The surface this nanobody covers is a mostly helical face, edged by loops, on a death-on-curing family toxin from a bacterial type II toxin-antitoxin system. Every structure and outcome here is a structural model's prediction, plausible but unverified by experiment.

The target: MHHKIETVEVEGNWYNTEKATDFVVSSFKELSIEEISNINKSYGGSHTLTDEIGTILANMSYRENFYDKIAVAIRDIAGRHLFNDGNKRTAQTVVEQLVNKNNMNLSPVQIRKVIDDVATGKLREIEDISRALKYEK

The starting nanobody: QVQLVESGGGLVQAGGSLRLSCTASGRLPSTYIMAWFRQAPGKEREFLATVPWGGASTYYMDSVKGRFTISRDKGKNTVYLQMDSLKPEDTAVYYCTADEPDSRAFAYWGQGTQVTVSS

Structure prediction before any mutation:
Amino acid sequence: MHHKIETVEVEGNWYNTEKATDFVVSSFKELSIEEISNINKSYGGSHTLTDEIGTILANMSYRENFYDKIAVAIRDIAGRHLFNDGNKRTAQTVVEQLVNKNNMNLSPVQIRKVIDDVATGKLREIEDISRALKYEK
Amino acid sequence: QVQLVESGGGLVQAGGSLRLSCTASGRLPSTYIMAWFRQAPGKEREFLATVPWGGASTYYMDSVKGRFTISRDKGKNTVYLQMDSLKPEDTAVYYCTADEPDSRAFAYWGQGTQVTVSS
């Protein structure tokens, strides 16, 4: 099988983007349920609607790629409206903290752009959200 | 149409071990993710570990990594959680769950089994 190999710059380095292992984190640093809940409370939320924070963590665990994990967080918090209020800001802060904890480089402006596209339904699938996080158009 | 029945909970001393079992009724699609959650009194349910029913990488939250092991036996239609080096903070009701990946909430839950770790 032949792949079109593209490169992307991350932290001043160029990477092949077709391989599933390019962005695998061997020791992913996650946020706890309590940390995510507290972030949402700081933005005026008070409770989850129908979904559970623990299910988001489970959905993230299924993926090994950092950008896929972040895509899950954005989809489940902002796209699926996890909380009664503050979902976009919660998703933004959750992702920024994950980027920092895992020593990744992803600009807040790019995170915001992707969150807005997910919240409006312009991006829905994990693969598309992950690609949007990795690449500028 | 899947029922999950858990067993193996009980009282154990700190430092001890327990093995939880979760037997499914009916066929589990290979695409399902099997998971364990727990809920301590006054706390939200906490995700612990996953294993795909069809095989592949297991995953553990940091709080249990190195102490807990999730596994499955397809022949017995059963998922296990081996819990070693138990601590009082592991005291909780433990739930076995199953669903397709990326569900909003796991569709199938066992009734839960109590684990109590005494100091």

Residues are numbered sequentially along each chain, with no antibody scheme. Each variant is built on the reference, the best design so far, and compared with it.

I hope you don't mind my asking, but does p.Asp99Met loosen the binder's modelled hold on the target? Asp99, in the binder's CDR3, has no steady contact. No, the predicted hold becomes much firmer, and this variant becomes the reference. Met99 packs on the target's Thr55 and Ala58, and a flexible nonpolar chain probably suits these small helix residues better than a carboxylate that prefers water. The pose shifts too: the binder's Ile33 reaches the target's Ala58, and the binder's Arg45 moves its salt bridge from the target's Glu52 to Asp51.

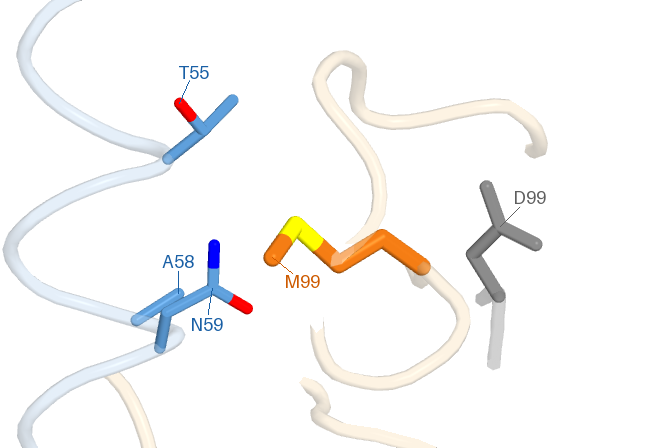
The p.Asp99Met site, with the old side chain gray, the new one orange, and the target's Thr55, Ala58 and Asn59 blue. In every panel, a dashed line is a polar contact in that particular model; the description keeps to bonds found in a majority of the models.

Would a variant with p.Ser57Gln and p.Tyr59Arg be expected to bind more weakly than the reference, or more strongly? In CDR2, Ser57 hydrogen-bonds to the target's Lys69, and Tyr59 lies against the target's Glu30 and Leu57. More weakly, the model predicts. Gln57 only grazes the target's Glu64. Arg59 packs on the target's Ser61 and bonds to its backbone, but brings positive charge near Lys69. That repulsion or the lost bond to Lys69 could be responsible.

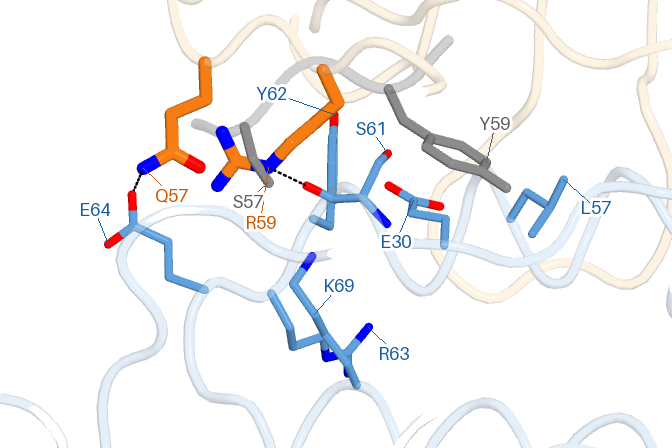
The mutations p.Ser57Gln and p.Tyr59Arg, with target residues including Glu30, Ser61, Glu64 and Lys69.

Is p.Ser57Tyr with p.Arg104Tyr an upgrade? Ser57 has its bond to the target's Lys69, while Arg104 in CDR3 rests on the target's Arg80, like charge beside like charge. No, a predicted downgrade. Tyr57 packs against and hydrogen-bonds to the target's Glu64, and Tyr104 touches Arg80 without the repulsion. These look like gains, so the new contacts do not explain the result, although the binder's Pro52 does leave the target's Tyr62 as the pose shifts.

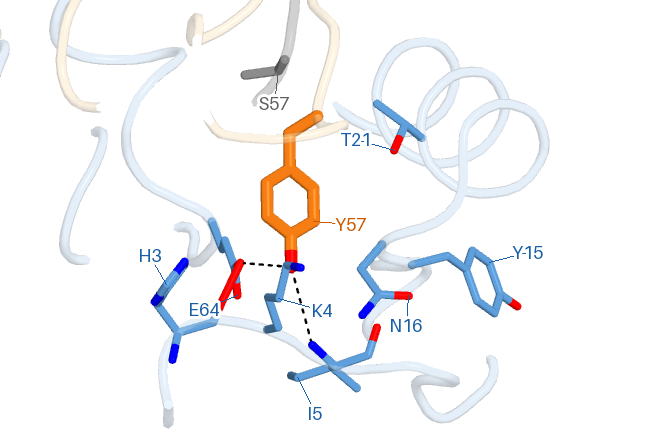
The p.Ser57Tyr site, with target residues including Tyr15, Asn16 and Glu64.

Is the nanobody predicted to bind better with p.Ile33Asn and p.Glu100Thr? Its Ile33, in CDR1, packs on the target's Ala58 and Tyr62, while Glu100 only brushes the target's Asn59. No, far worse by prediction, and no reliable pose emerges. Replacing a hydrophobic contact with a polar amide is the natural suspect, but the two mutations are not tested apart.

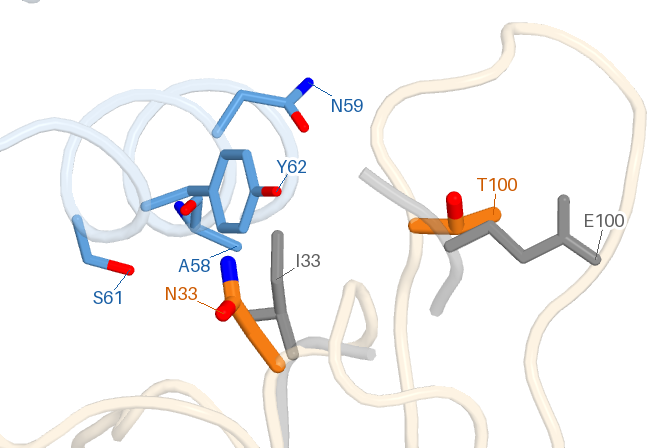
The mutations p.Ile33Asn and p.Glu100Thr overlaid on the reference pose, with the target's Ala58, Asn59, Ser61 and Tyr62.

Do p.Ser103Ala and p.Arg104Pro reduce the binder's predicted hold? Ser103 makes a backbone hydrogen bond with the target's Asn59, and Arg104 leans on the target's Arg80. Yes, the modelled hold is reduced. Ala103 makes backbone bonds with Asn59 and Arg80, and Pro104 still packs on Arg80, but the pose moves and the binder's Phe106 loses the target's Gly54. Proline restricts the backbone and may strain this loop, though the alanine could share the blame.

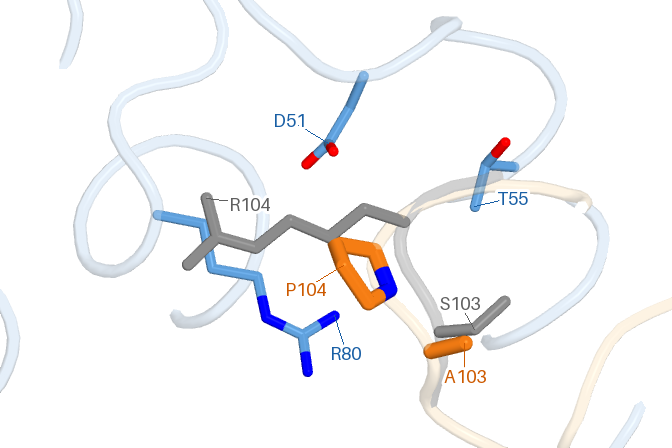
The mutations p.Ser103Ala and p.Arg104Pro, with the target's Asp51, Thr55 and Arg80.

Would p.Asp102Trp with p.Ser103Asp make the computed binding weaker or stronger? The binder's Asp102 forms salt bridges with the target's Arg63 and Arg75, packs on Arg75, and makes backbone hydrogen bonds with Asn59 and Arg80. Ser103 also bonds to Asn59. Much weaker, the prediction says, with no dependable placement of the binder. A bulky, neutral indole cannot pair with arginines as a carboxylate does, and an aspartate one position along apparently fails to compensate.

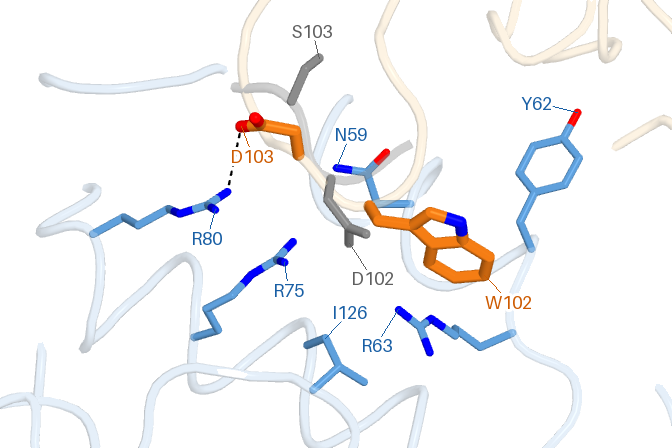
The mutations p.Asp102Trp and p.Ser103Asp, with target residues including Asn59, Arg63, Arg75 and Arg80.

Is p.Asp102Tyr, on its own, an upgrade? It replaces the same aspartate, the partner of the target's Arg63 and Arg75. No, a large predicted downgrade, again without a trustworthy pose. Here the loss belongs to position 102 alone. Aromatic rings can stack on arginine, but this site seems to need the negative charge, a smaller side chain, or both.

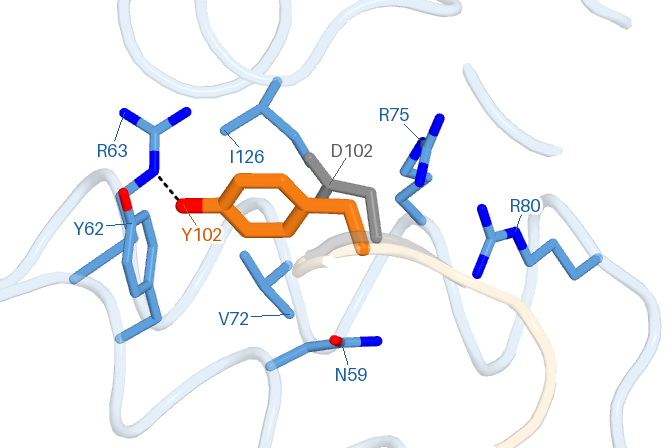
The p.Asp102Tyr site, with target residues including Asn59, Arg63, Arg75 and Arg80.

Is the nanobody expected to bind better with p.Ser103Thr and p.Ala105Gly? Ser103 has its backbone bond with the target's Asn59, and Ala105 makes only glancing contact with the target's Thr55. No, worse in the model. Thr103 bonds with Asn59 and Arg80, and Gly105 still skims Thr55. Elsewhere contacts are traded, with the binder's Ile33 losing the target's Ala58 and the binder's Phe47 gaining it. A branched threonine or a flexible glycine might unsettle CDR3, but the contacts give no clear cause.

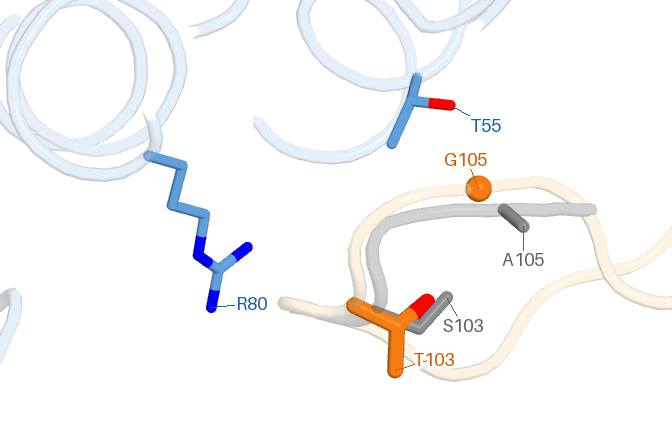
The mutations p.Ser103Thr and p.Ala105Gly, with the target's Thr55 and Arg80.

May I ask whether p.Asp102Met loosens the modelled hold? Recall that this aspartate bridges to the target's Arg63 and Arg75. Yes, the computed hold is greatly reduced, and the model cannot place the binder with confidence. Methionine is slimmer and more flexible than the aromatics yet also fares badly, which points to the missing charge as the shared problem.

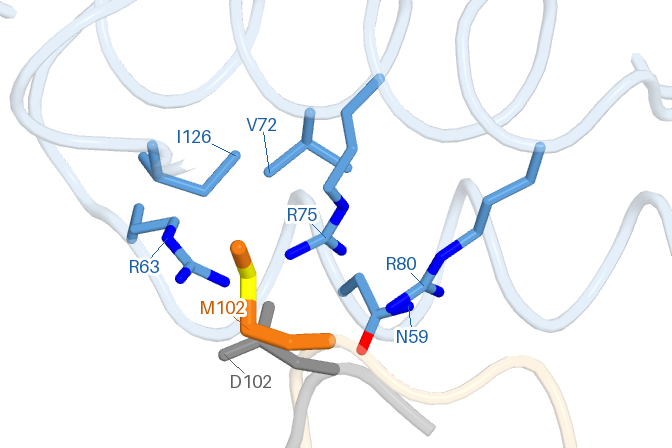
The mutation p.Asp102Met overlaid on the reference pose, with target residues including Arg63, Arg75 and Arg80.

Would the p.Tyr59Gln variant be predicted to bind more weakly than the reference, or more strongly? The binder's Tyr59 rests on the target's Glu30 and Leu57. Probably neither: the predictions are roughly equal, and the reference stands. Gln59 keeps Glu30 and exchanges Leu57 for the target's Ser61. The ring appears dispensable, which suggests that the earlier arginine variant suffered from its charge or its mutation at 57.

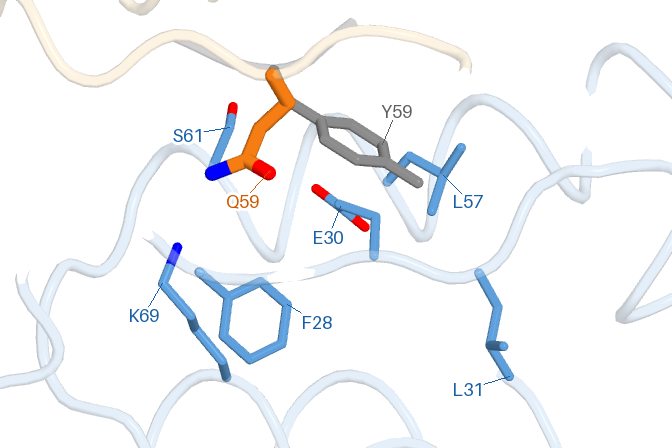
The p.Tyr59Gln site, with target residues including Glu30, Leu57 and Ser61.

Is p.Thr50Lys with p.Pro52Leu an upgrade? The binder's Thr50 lightly touches the target's Leu57, Ala58 and Ser61, and its Pro52 packs on the target's Tyr62. No, a steep predicted downgrade, with no convincing pose. A long, charged lysine may find no room against this uncharged stretch of helix, and losing the proline may reshape CDR2. Either could be at fault.

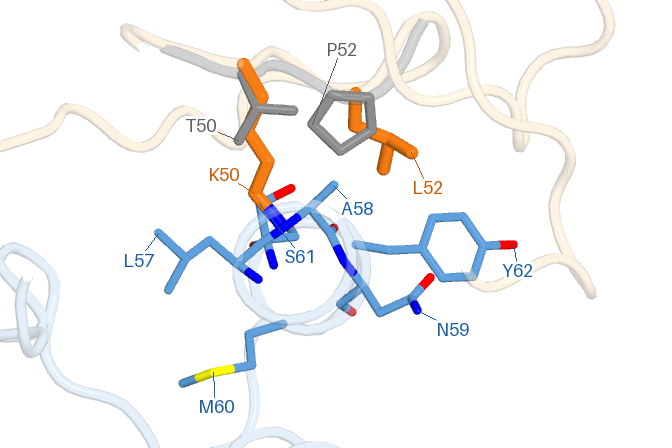
The mutations p.Thr50Lys and p.Pro52Leu overlaid on the reference pose, with target residues including Leu57, Ala58, Ser61 and Tyr62.

Is the nanobody predicted to bind better with p.Ala56Val and p.Arg104Thr? Ala56, in CDR2, has no lasting contact, and Arg104 sits against the target's similarly charged Arg80. Yes, better by prediction, and both mutations enter the reference. Val56 makes no steady contact either, while Thr104 packs on Arg80. The pose shifts, bringing the binder's Thr50 into a hydrogen bond with the target's Ser61. Relief of repulsion may help, but tyrosine and proline also removed that charge in variants that lost ground. Threonine's modest size may matter, as may the accompanying mutations.

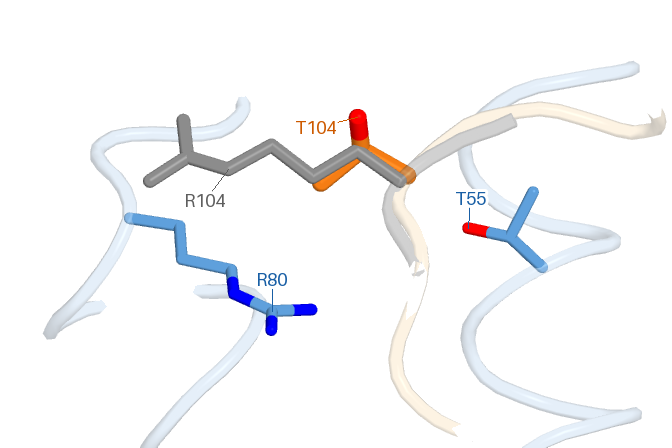
The p.Arg104Thr site, with the target's Thr55 and Arg80.

Does p.Gly55Arg reduce the computed hold? The binder's Gly55, in CDR2, touches nothing consistently. Yes, the predicted hold is reduced. Arg55 packs on the target's Tyr62 and bonds to its backbone, but the binder's Thr50 loses its hydrogen bond to the target's Ser61. Glycine may allow a turn that arginine makes awkward, at a cost the new contacts do not repay.

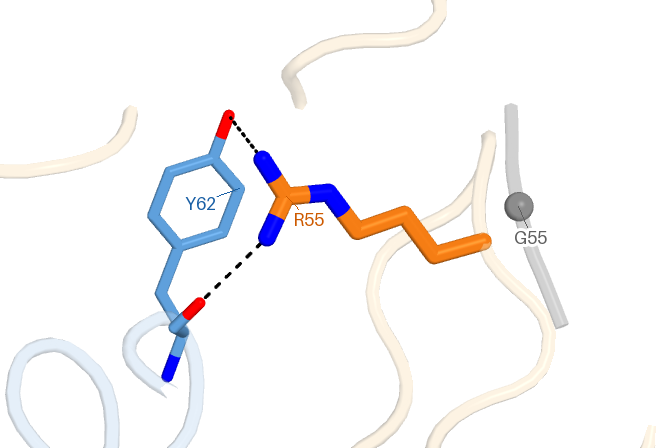
The p.Gly55Arg site, with the target's Tyr62.

Would the p.Asp102Glu variant be expected to bind more weakly or more strongly? The aspartate still pairs with the target's Arg63 and Arg75 and packs on the latter. More weakly, the model suggests, though less drastically than with the neutral replacements. Glu102 preserves the salt bridges and backbone bonds but no longer packs on Arg75, and the binder's Ser57 loses a hydrogen bond to the target's Glu64. Charge probably secures the pose, while aspartate's shorter reach gives the better fit.

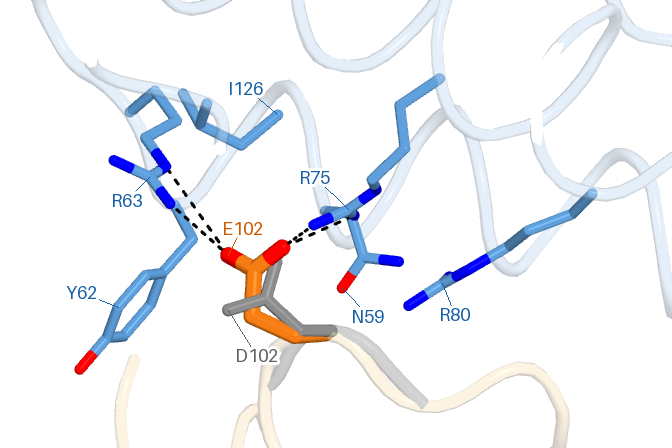
The p.Asp102Glu site, with target residues including Asn59, Arg63, Arg75 and Arg80.

Is p.Thr31Lys with p.Thr58Phe an upgrade? The binder's Thr31 just brushes the target's Tyr62, and its Thr58 has no steady partner. Yes, a predicted upgrade, and the reference takes both mutations. Lys31 only grazes Tyr62, as Phe58 does the target's Glu30. In the shifted pose, the binder's Phe37, Phe47 and Pro52 pack on the target's Asp51, Gly54 and Ser61 respectively, while the binder's Thr50 lets go of Ser61. The benefit may come indirectly through this reseating, and neither mutation can claim it alone.

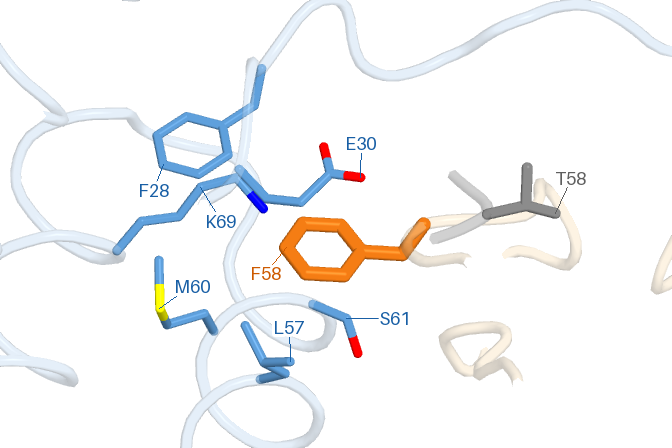
The p.Thr58Phe site, with the previous binder overlaid on the new pose and target residues including Phe28, Glu30 and Leu57.

Is the nanobody expected to bind better with p.Pro52Ile and p.Tyr59Phe? Pro52 now packs on the target's Ser61, while Tyr59 rests on the target's Glu30, Ser32 and Leu57 and bonds to the backbone of the target's Ile33. No, about the same in the model, so neither is kept. Ile52 packs on the target's Tyr62, and Phe59, lacking the hydroxyl, gives up that bond and lies on Glu30 and Ser61. Gains and losses seem to balance as the pose adjusts.

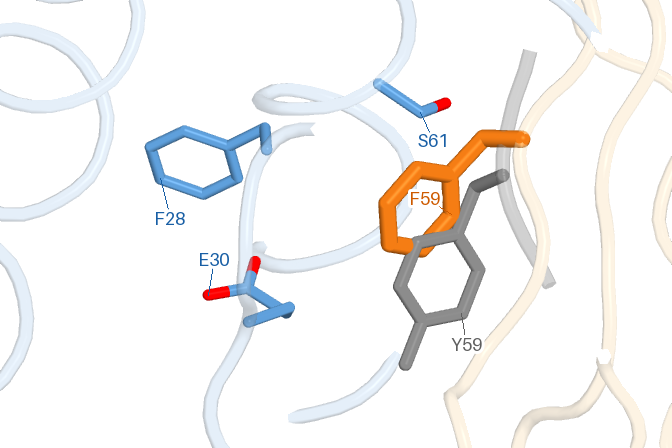
The p.Tyr59Phe site, with the previous binder overlaid on the new pose and the target's Phe28, Glu30 and Ser61.

The best design therefore carries p.Thr31Lys, p.Ala56Val, p.Thr58Phe, p.Asp99Met and p.Arg104Thr. It is predicted to bind far better than the start, through a confidently modelled interface in which Val56 now packs on the target's Val25.

Its sequence: QVQLVESGGGLVQAGGSLRLSCTASGRLPSKYIMAWFRQAPGKEREFLATVPWGGVSFYYMDSVKGRFTISRDKGKNTVYLQMDSLKPEDTAVYYCTAMEPDSTAFAYWGQGTQVTVSS

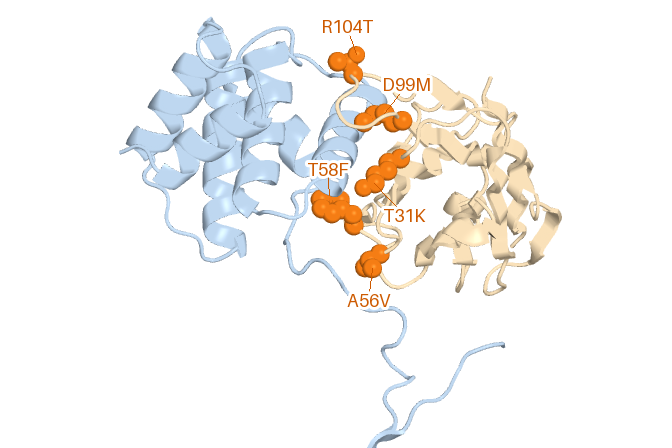
The final complex, with the target pale blue, the binder pale orange, and side chains that differ from the start as orange spheres.

So what does this target want from a binder? The predictions favor a short acidic side chain at binder position 102, facing the target's Arg63 and Arg75, with the backbone at 102 and 103 bonding to Asn59 and Arg80. They favor nonpolar cover over the target's helix from Gly54 to Tyr62, supplied by Met99, the one improvement tested alone, together with the binder's Ile33, Phe47, Pro101 and Phe106. At the edge, the binder's Arg45 pairs with the target's Asp51. More tentatively, they favor a small neutral residue at binder position 104, while position 59 tolerates several uncharged side chains.

They disfavor neutral or longer residues at binder position 102, and arginine at 55. On the evidence of paired mutations only, they also caution against a polar residue at binder position 33, lysine at 50, arginine at 59, and replacing Ser57 or Ser103.